# A minibinder against the POTRA domain of chloroplast outer envelope protein 80

Target, from Arabidopsis thaliana: AEVNNISIRFLDRKTGEPTKGKTSPETILRQLTTKKGQVYSMLQGKRDVDTVLAMGIMEDVSIIPQPAGDSGKVDLIMNCVER

Starting binder, 64 residues: MSLAEELAEAYREYFRQLVRKGKTYYALIAYDFARAAKSFGYKEPGFPKDREDIERQFEEAARQ

Here is the predicted structure of the unmutated complex.
């Protein structure tokens, strides 16, 4: 499936609820090898998660694909739990 | 393995981490993976219906 959109979501370390993060989403997005218009790969996604974790400012990172409506594409949500 | 099955496995991993470490944010992430797996067609009877269902399943596992 082709990647339609990539977004960053910050989760509160204590509550798990969405929160406003301290890290610029652009800083995180620059680290990713996965881009809009590429065929999504779970392996590549796991590598991107590891890259963001290597930045040293996150306690946990995950990527969750969602169907992008009826387009046949996926939207990616990267969950970031800041230290 | 299908995308849905990969997402279900990610759910199981985060659920195991929730039981092991007890961090609240694992429940939200685990539910998100379960929801995504269902969006791609995964169907399993014990799969969580909502976030509260994951919390109930966690409490049951913690008692064991």
């Amino acid at each position: 499936a082709e990647v339609n959109n990539i977004s960053i979501r910050f989760l509160d370390r204590k509550t798990g609820e969405p929160t406003k993060g301290k890290t610029s989403p652009e800083t995180i997005l620059r680290q990713l090898t996965t881009k809009k218009g590429q065929v999504y790969s779970m392996l590549q996604g796991k590598r991107d998660v590891d890259t963001v974790l290597a930045m040293g400012i996150m306690e946990d990172v995950s990527i969750i694909p969602q169907p992008a409506g009826d387009s046949g594409k996926v939207d990616l949500i990267m969950n970031c739990v800041e230290r | 393995m299908s995308l849905a099955e990969e997402l279900a496995e990610a759910y199981r991993e985060y659920f195991r981490q929730l039981v092991r470490k007890g961090k609240t944010y694992y429940a939200l992430i685990a539910y998100d993976f379960a929801r995504a797996a269902k969006s791609f067609g995964y169907k399993e009877p014990g799969f969580p219906k909502d976030r509260e269902d994951i919390e109930r399943q966690f409490e049951e596992a913690a008692r064991q």

The binder laid its first two helices across the target's strands, which offered nonpolar Leu11, Ile64 and Pro65 alongside charged Arg9, Glu59 and Asp60. The target's Asp12–Pro18 loop and its helix bearing Met42 completed the site. All structures and outcomes were computed by predicting and comparing complexes; none was measured. Each variant was made from the best binder so far, called the template.

## Helix 1 and the target's strands

Gln17→Lys likely made the binder tighter. The glutamine, on helix 1, had no persistent partner, whereas the lysine just reached target Asp60, suggesting a favorable attraction between charges. Binder Phe33 also gained contact with target Ile63. This variant became the template.

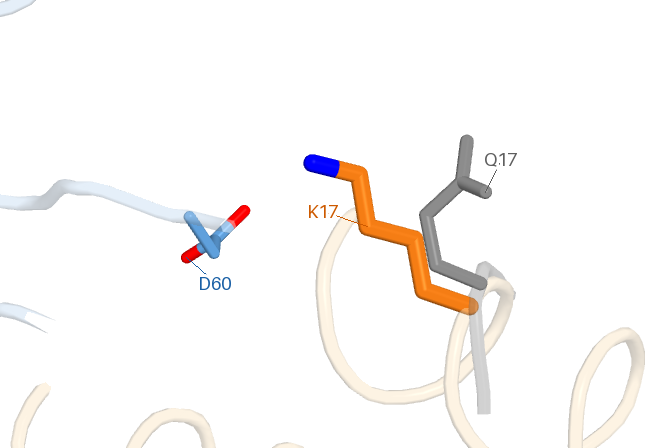
Gln17→Lys near target Asp60, with the old side chain gray, the new one orange and target residues blue. Only one of the repeated predictions is pictured each time, with dashes for its possible hydrogen bonds; a bond that most other predictions lack is treated as absent in the text.

With Tyr14→Lys, predicted affinity fell steeply. The helix 1 tyrosine had rested against target Asp60 and hydrogen-bonded to it, and the variant could not be placed reliably. A complementary charge was apparently no substitute for the ring and its hydroxyl.

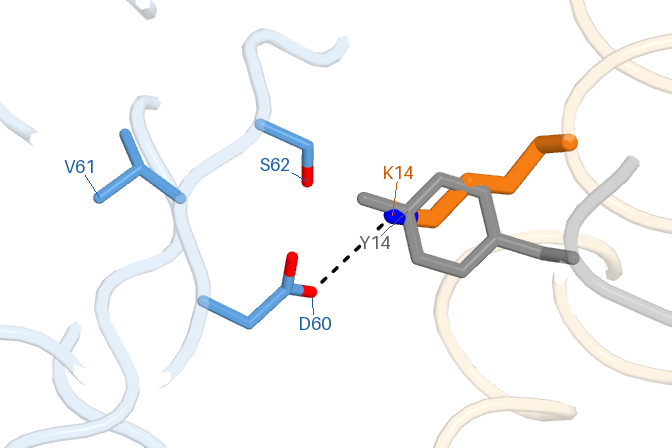
Tyr14→Lys beside target Asp60, Val61 and Ser62.

For Phe33→Gln, computed binding went far down. The helix 2 phenylalanine had covered target Ser62, Ile63 and Ile64, and no convincing complex emerged with glutamine. A polar amide probably suited this partly nonpolar surface poorly.

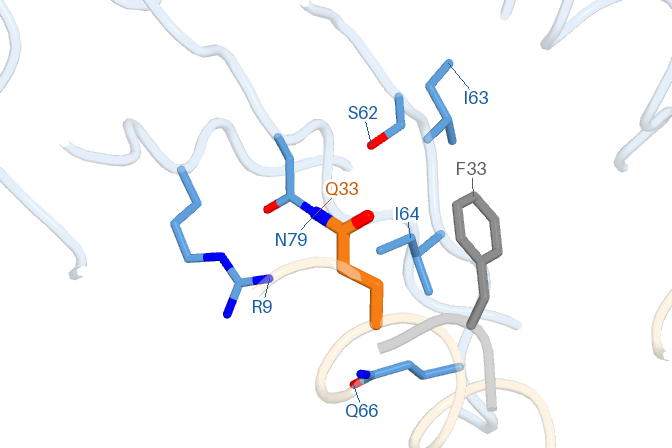
Phe33→Gln, overlaid on the earlier pose, near target Ser62, Ile63 and Ile64.

Leu7→Lys + Tyr14→Arg greatly worsened modelled affinity. On helix 1, Leu7 had touched target Met42 and Pro65 while Tyr14 engaged target Asp60. The variant's placement was uncertain, and either edit could have been responsible.

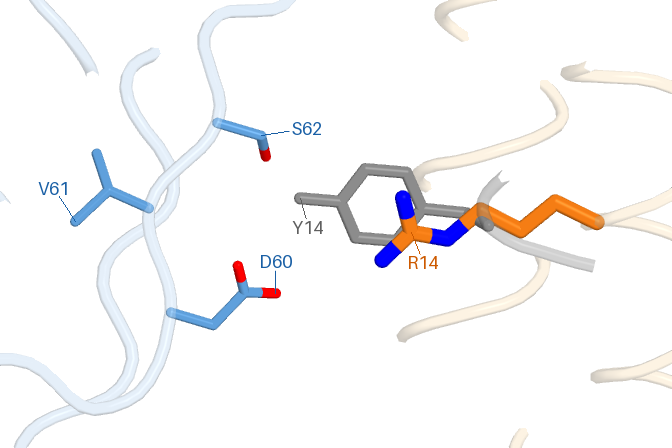
Tyr14→Arg beside target Asp60, Val61 and Ser62.

## Helix 2 across the sheet

The model suggested that Ile29→Phe left recognition about the same. The ring kept the isoleucine's contact with target Leu11 and added Asp60, Val61, Ser62, Asn79 and Val81. However, binder Tyr14 lost its hold on target Asp60, so gain and loss may have cancelled. The template kept isoleucine.

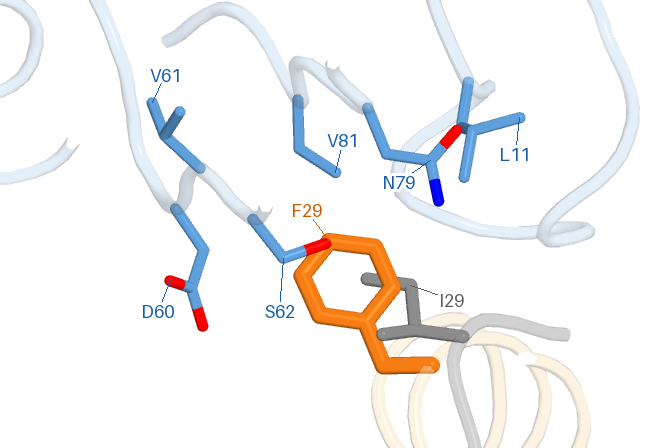
Ile29→Phe among target Leu11, Asp60, Ser62 and Val81.

The Asp32→Ile variant was expected to bind far less avidly than the template. The aspartate had formed a salt bridge with target Arg9, hydrogen-bonded to Asn79 and leaned on Ile64. Isoleucine, which can make neither polar interaction, gave no dependable binding position.

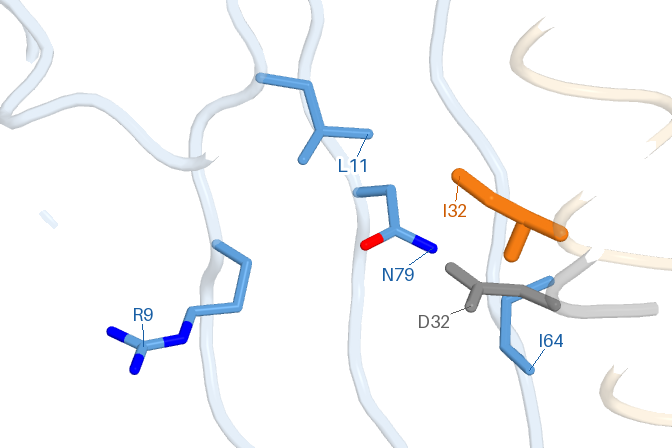
Asp32→Ile near target Arg9, Ile64 and Asn79.

Ala36→Glu likely made the binder much looser. The alanine had only grazed target Ile64 and Pro65, yet glutamate left the complex poorly defined. Presumably a larger, charged group could not be accommodated against those nonpolar residues.

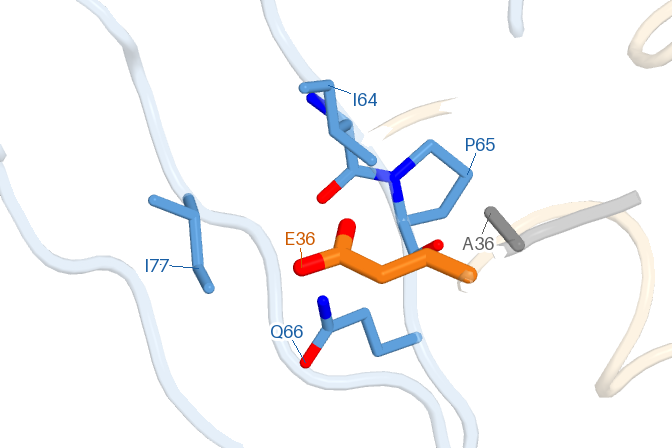
Ala36→Glu, overlaid on the earlier pose, near target Ile64 and Pro65.

## The target's loop and neighboring strands

With Arg51→Trp, predicted affinity was roughly preserved. The helix 3 arginine had paired with target Glu17, while tryptophan found no lasting contact, and binder Asp32 lost its hydrogen bond to target Asn79. Both interactions seemed dispensable, but the edit was not kept.

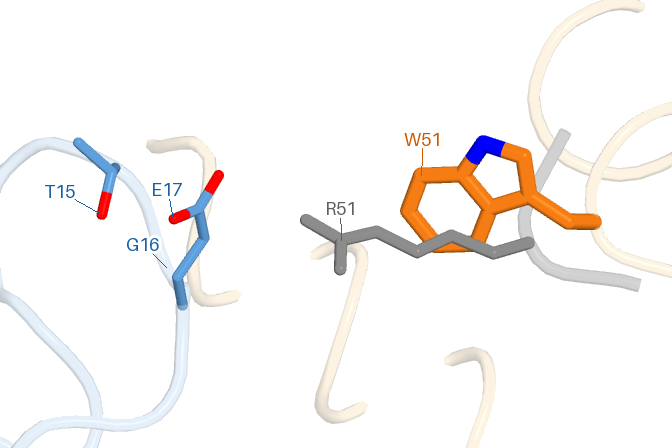
Arg51→Trp near target Thr15, Gly16 and Glu17.

For Tyr25→Asp, computed binding dropped sharply. This helix 2 tyrosine had lain against target Arg13, Asp60 and Val81 and hydrogen-bonded to Glu59. The variant had no trustworthy placement, plausibly because it both removed the ring and brought a negative charge toward two acids.

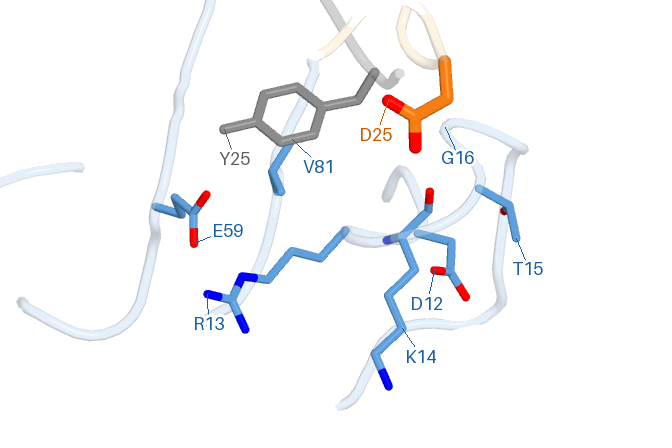
Tyr25→Asp, overlaid on the earlier pose, near target Arg13, Glu59 and Val81.

Tyr25→Gly worsened modelled affinity. Glycine gave up the tyrosine's contacts and merely brushed target Lys14, Thr15 and Gly16. Binder Tyr26 picked up target Val81, but binder Leu3 and Thr24 came off target Met42 and Thr15, respectively. The loss was milder than with aspartate, consistent with an extra penalty for negative charge.

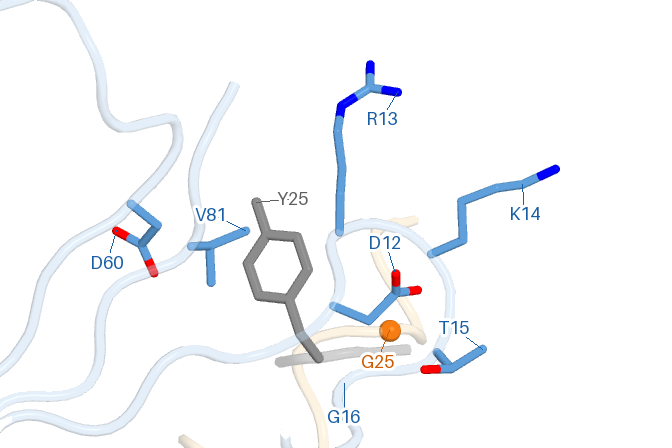
Tyr25→Gly beside target Arg13, Lys14, Thr15 and Gly16.

The model suggested that Asp32→Trp enhanced recognition. In place of the aspartate's salt bridge and hydrogen bond, the indole lay against target Arg9, Leu11 and Asn79, although binder Phe33 lost target Ile63. Given isoleucine's poor showing here, a broad, flat surface probably mattered more than hydrophobicity alone. This variant became the template.

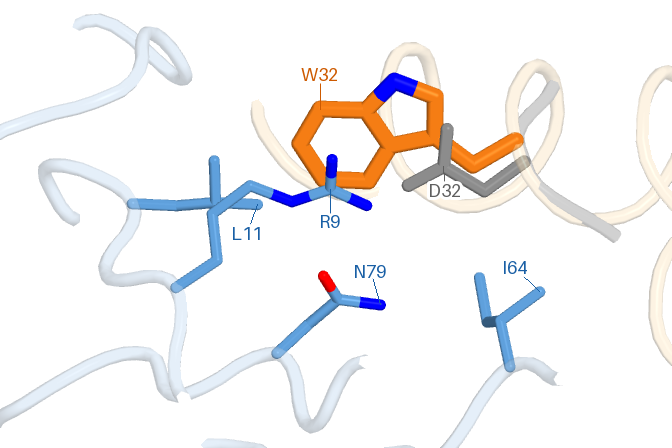
Asp32→Trp among target Arg9, Leu11, Ile64 and Asn79.

The Thr24→Ser variant was expected to bind much as the template did. At the start of helix 2, threonine had rested on target Thr15 and Gly16; serine instead hydrogen-bonded to their backbone and that of Lys14. Binder Tyr25 lost its packing against target Glu59. The exchange looked even, and threonine stayed.

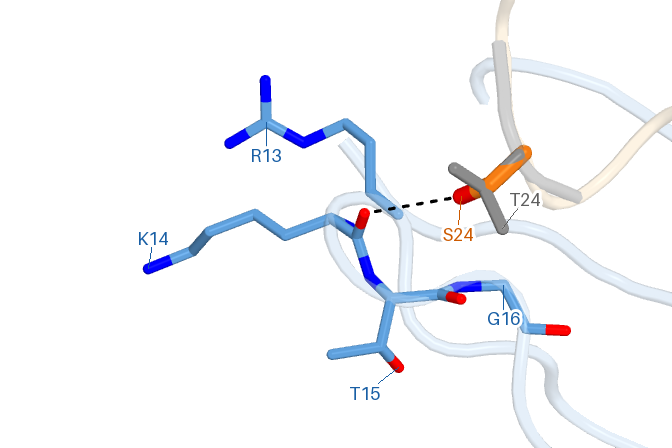
Thr24→Ser beside target Lys14, Thr15 and Gly16.

Leu28→Thr likely tightened binding. The helix 2 leucine had contacted target Pro18, whereas threonine met Leu11 and hydrogen-bonded to the Gly16 backbone. Having both a methyl and a hydroxyl may have suited this boundary between strand and loop. Binder Arg51 lost its salt bridge to target Glu17, but the edit was carried forward.

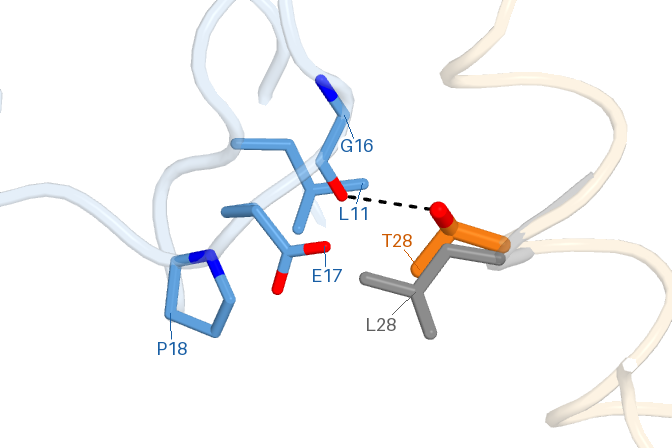
Leu28→Thr near target Leu11, Gly16 and Pro18.

## Along the strand from target Glu59 to Ile64

With Phe33→Asn, predicted affinity fell a long way. The ring had sat on target Ser62 and Ile64, and asparagine yielded no credible arrangement. As with glutamine, an amide seemed a poor cover for this patch.

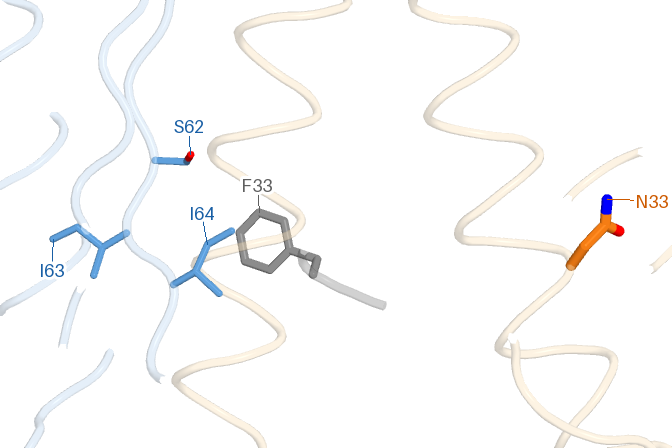
Phe33→Asn, overlaid on the earlier pose, near target Ser62, Ile63 and Ile64.

For Tyr25→Arg, computed binding went down. Arginine replaced the hydrogen bond to target Glu59 with a salt bridge, bonded to the backbone of Arg13 and touched Thr15 and Val81. But the tyrosine's contact with target Asp60 disappeared, and binder Thr28 traded its target Leu11 contact and Gly16 hydrogen bond for other loop contacts. Those changes may have outweighed the charge pairing.

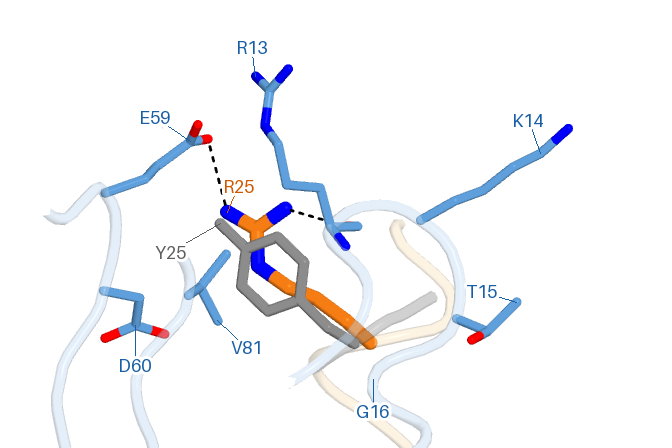
Tyr25→Arg among target Arg13, Thr15, Glu59 and Val81.

Ala10→Gln + Phe33→Leu improved modelled affinity. On helix 1, the alanine had lacked a consistent partner, while glutamine lightly touched target Met42, Lys46 and Ile63. Leucine kept the phenylalanine's contact with target Ile64 but not Ser62. These contacts did not clearly explain the gain, and neither edit was tested alone. Both entered the template.

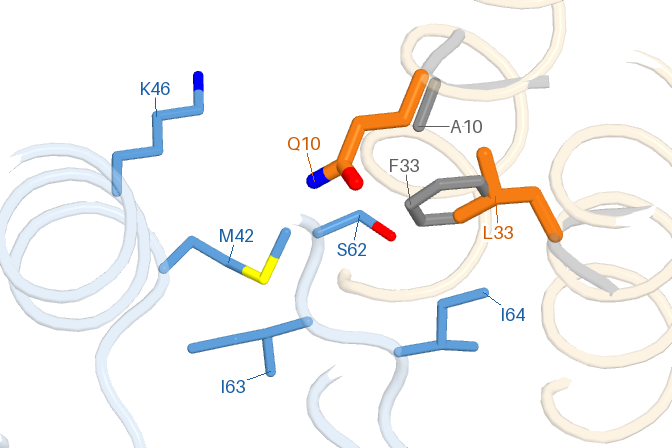
Ala10→Gln + Phe33→Leu near target Met42, Lys46, Ile63 and Ile64.

The model suggested that Tyr14→His hindered recognition. Tyrosine had hydrogen-bonded to target Asp60 and lain against it and Ser62, whereas histidine held no stable contact. The smaller ring probably lacked the reach, and tyrosine stayed.

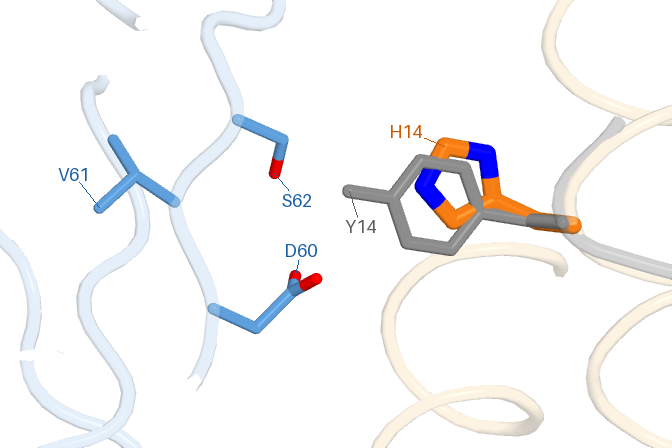
Tyr14→His beside target Asp60, Val61 and Ser62.

## The whole interface

The best design carried Ala10→Gln + Gln17→Lys + Leu28→Thr + Asp32→Trp + Phe33→Leu. It was predicted to bind far better than the start, with a confidently modelled interface.

Final sequence: MSLAEELAEQYREYFRKLVRKGKTYYATIAYWLARAAKSFGYKEPGFPKDREDIERQFEEAARQ

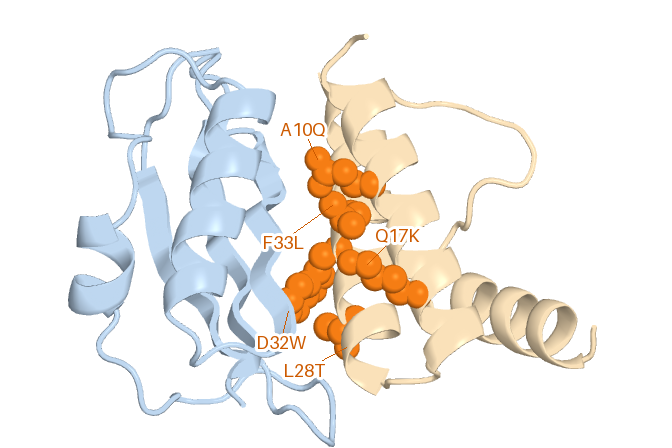
The final complex, with the target pale blue, the binder pale orange and side chains that differ from the start as orange spheres.

The predictions favored tyrosines at binder positions 14 and 25, combining packing with hydrogen bonds to target Asp60 and Glu59. Positive charge near those acids helped at position 17, but did not replace either tyrosine. Along helix 2, they favored threonine at 28 against the target's loop, a broad aromatic at 32 over target Arg9 and Leu11, and a hydrophobe at 33 on target Ile64, best as leucine alongside glutamine at 10. Binder Leu3, Leu7 and Phe40 covered the target surface around Met42, Pro65 and Pro67, though none was varied alone.

Binder positions 24, 29 and 51 tolerated the substitutions tried. The predictions argued against amides at 33, acids at 25 or 36, isoleucine at 32, and giving up either tyrosine.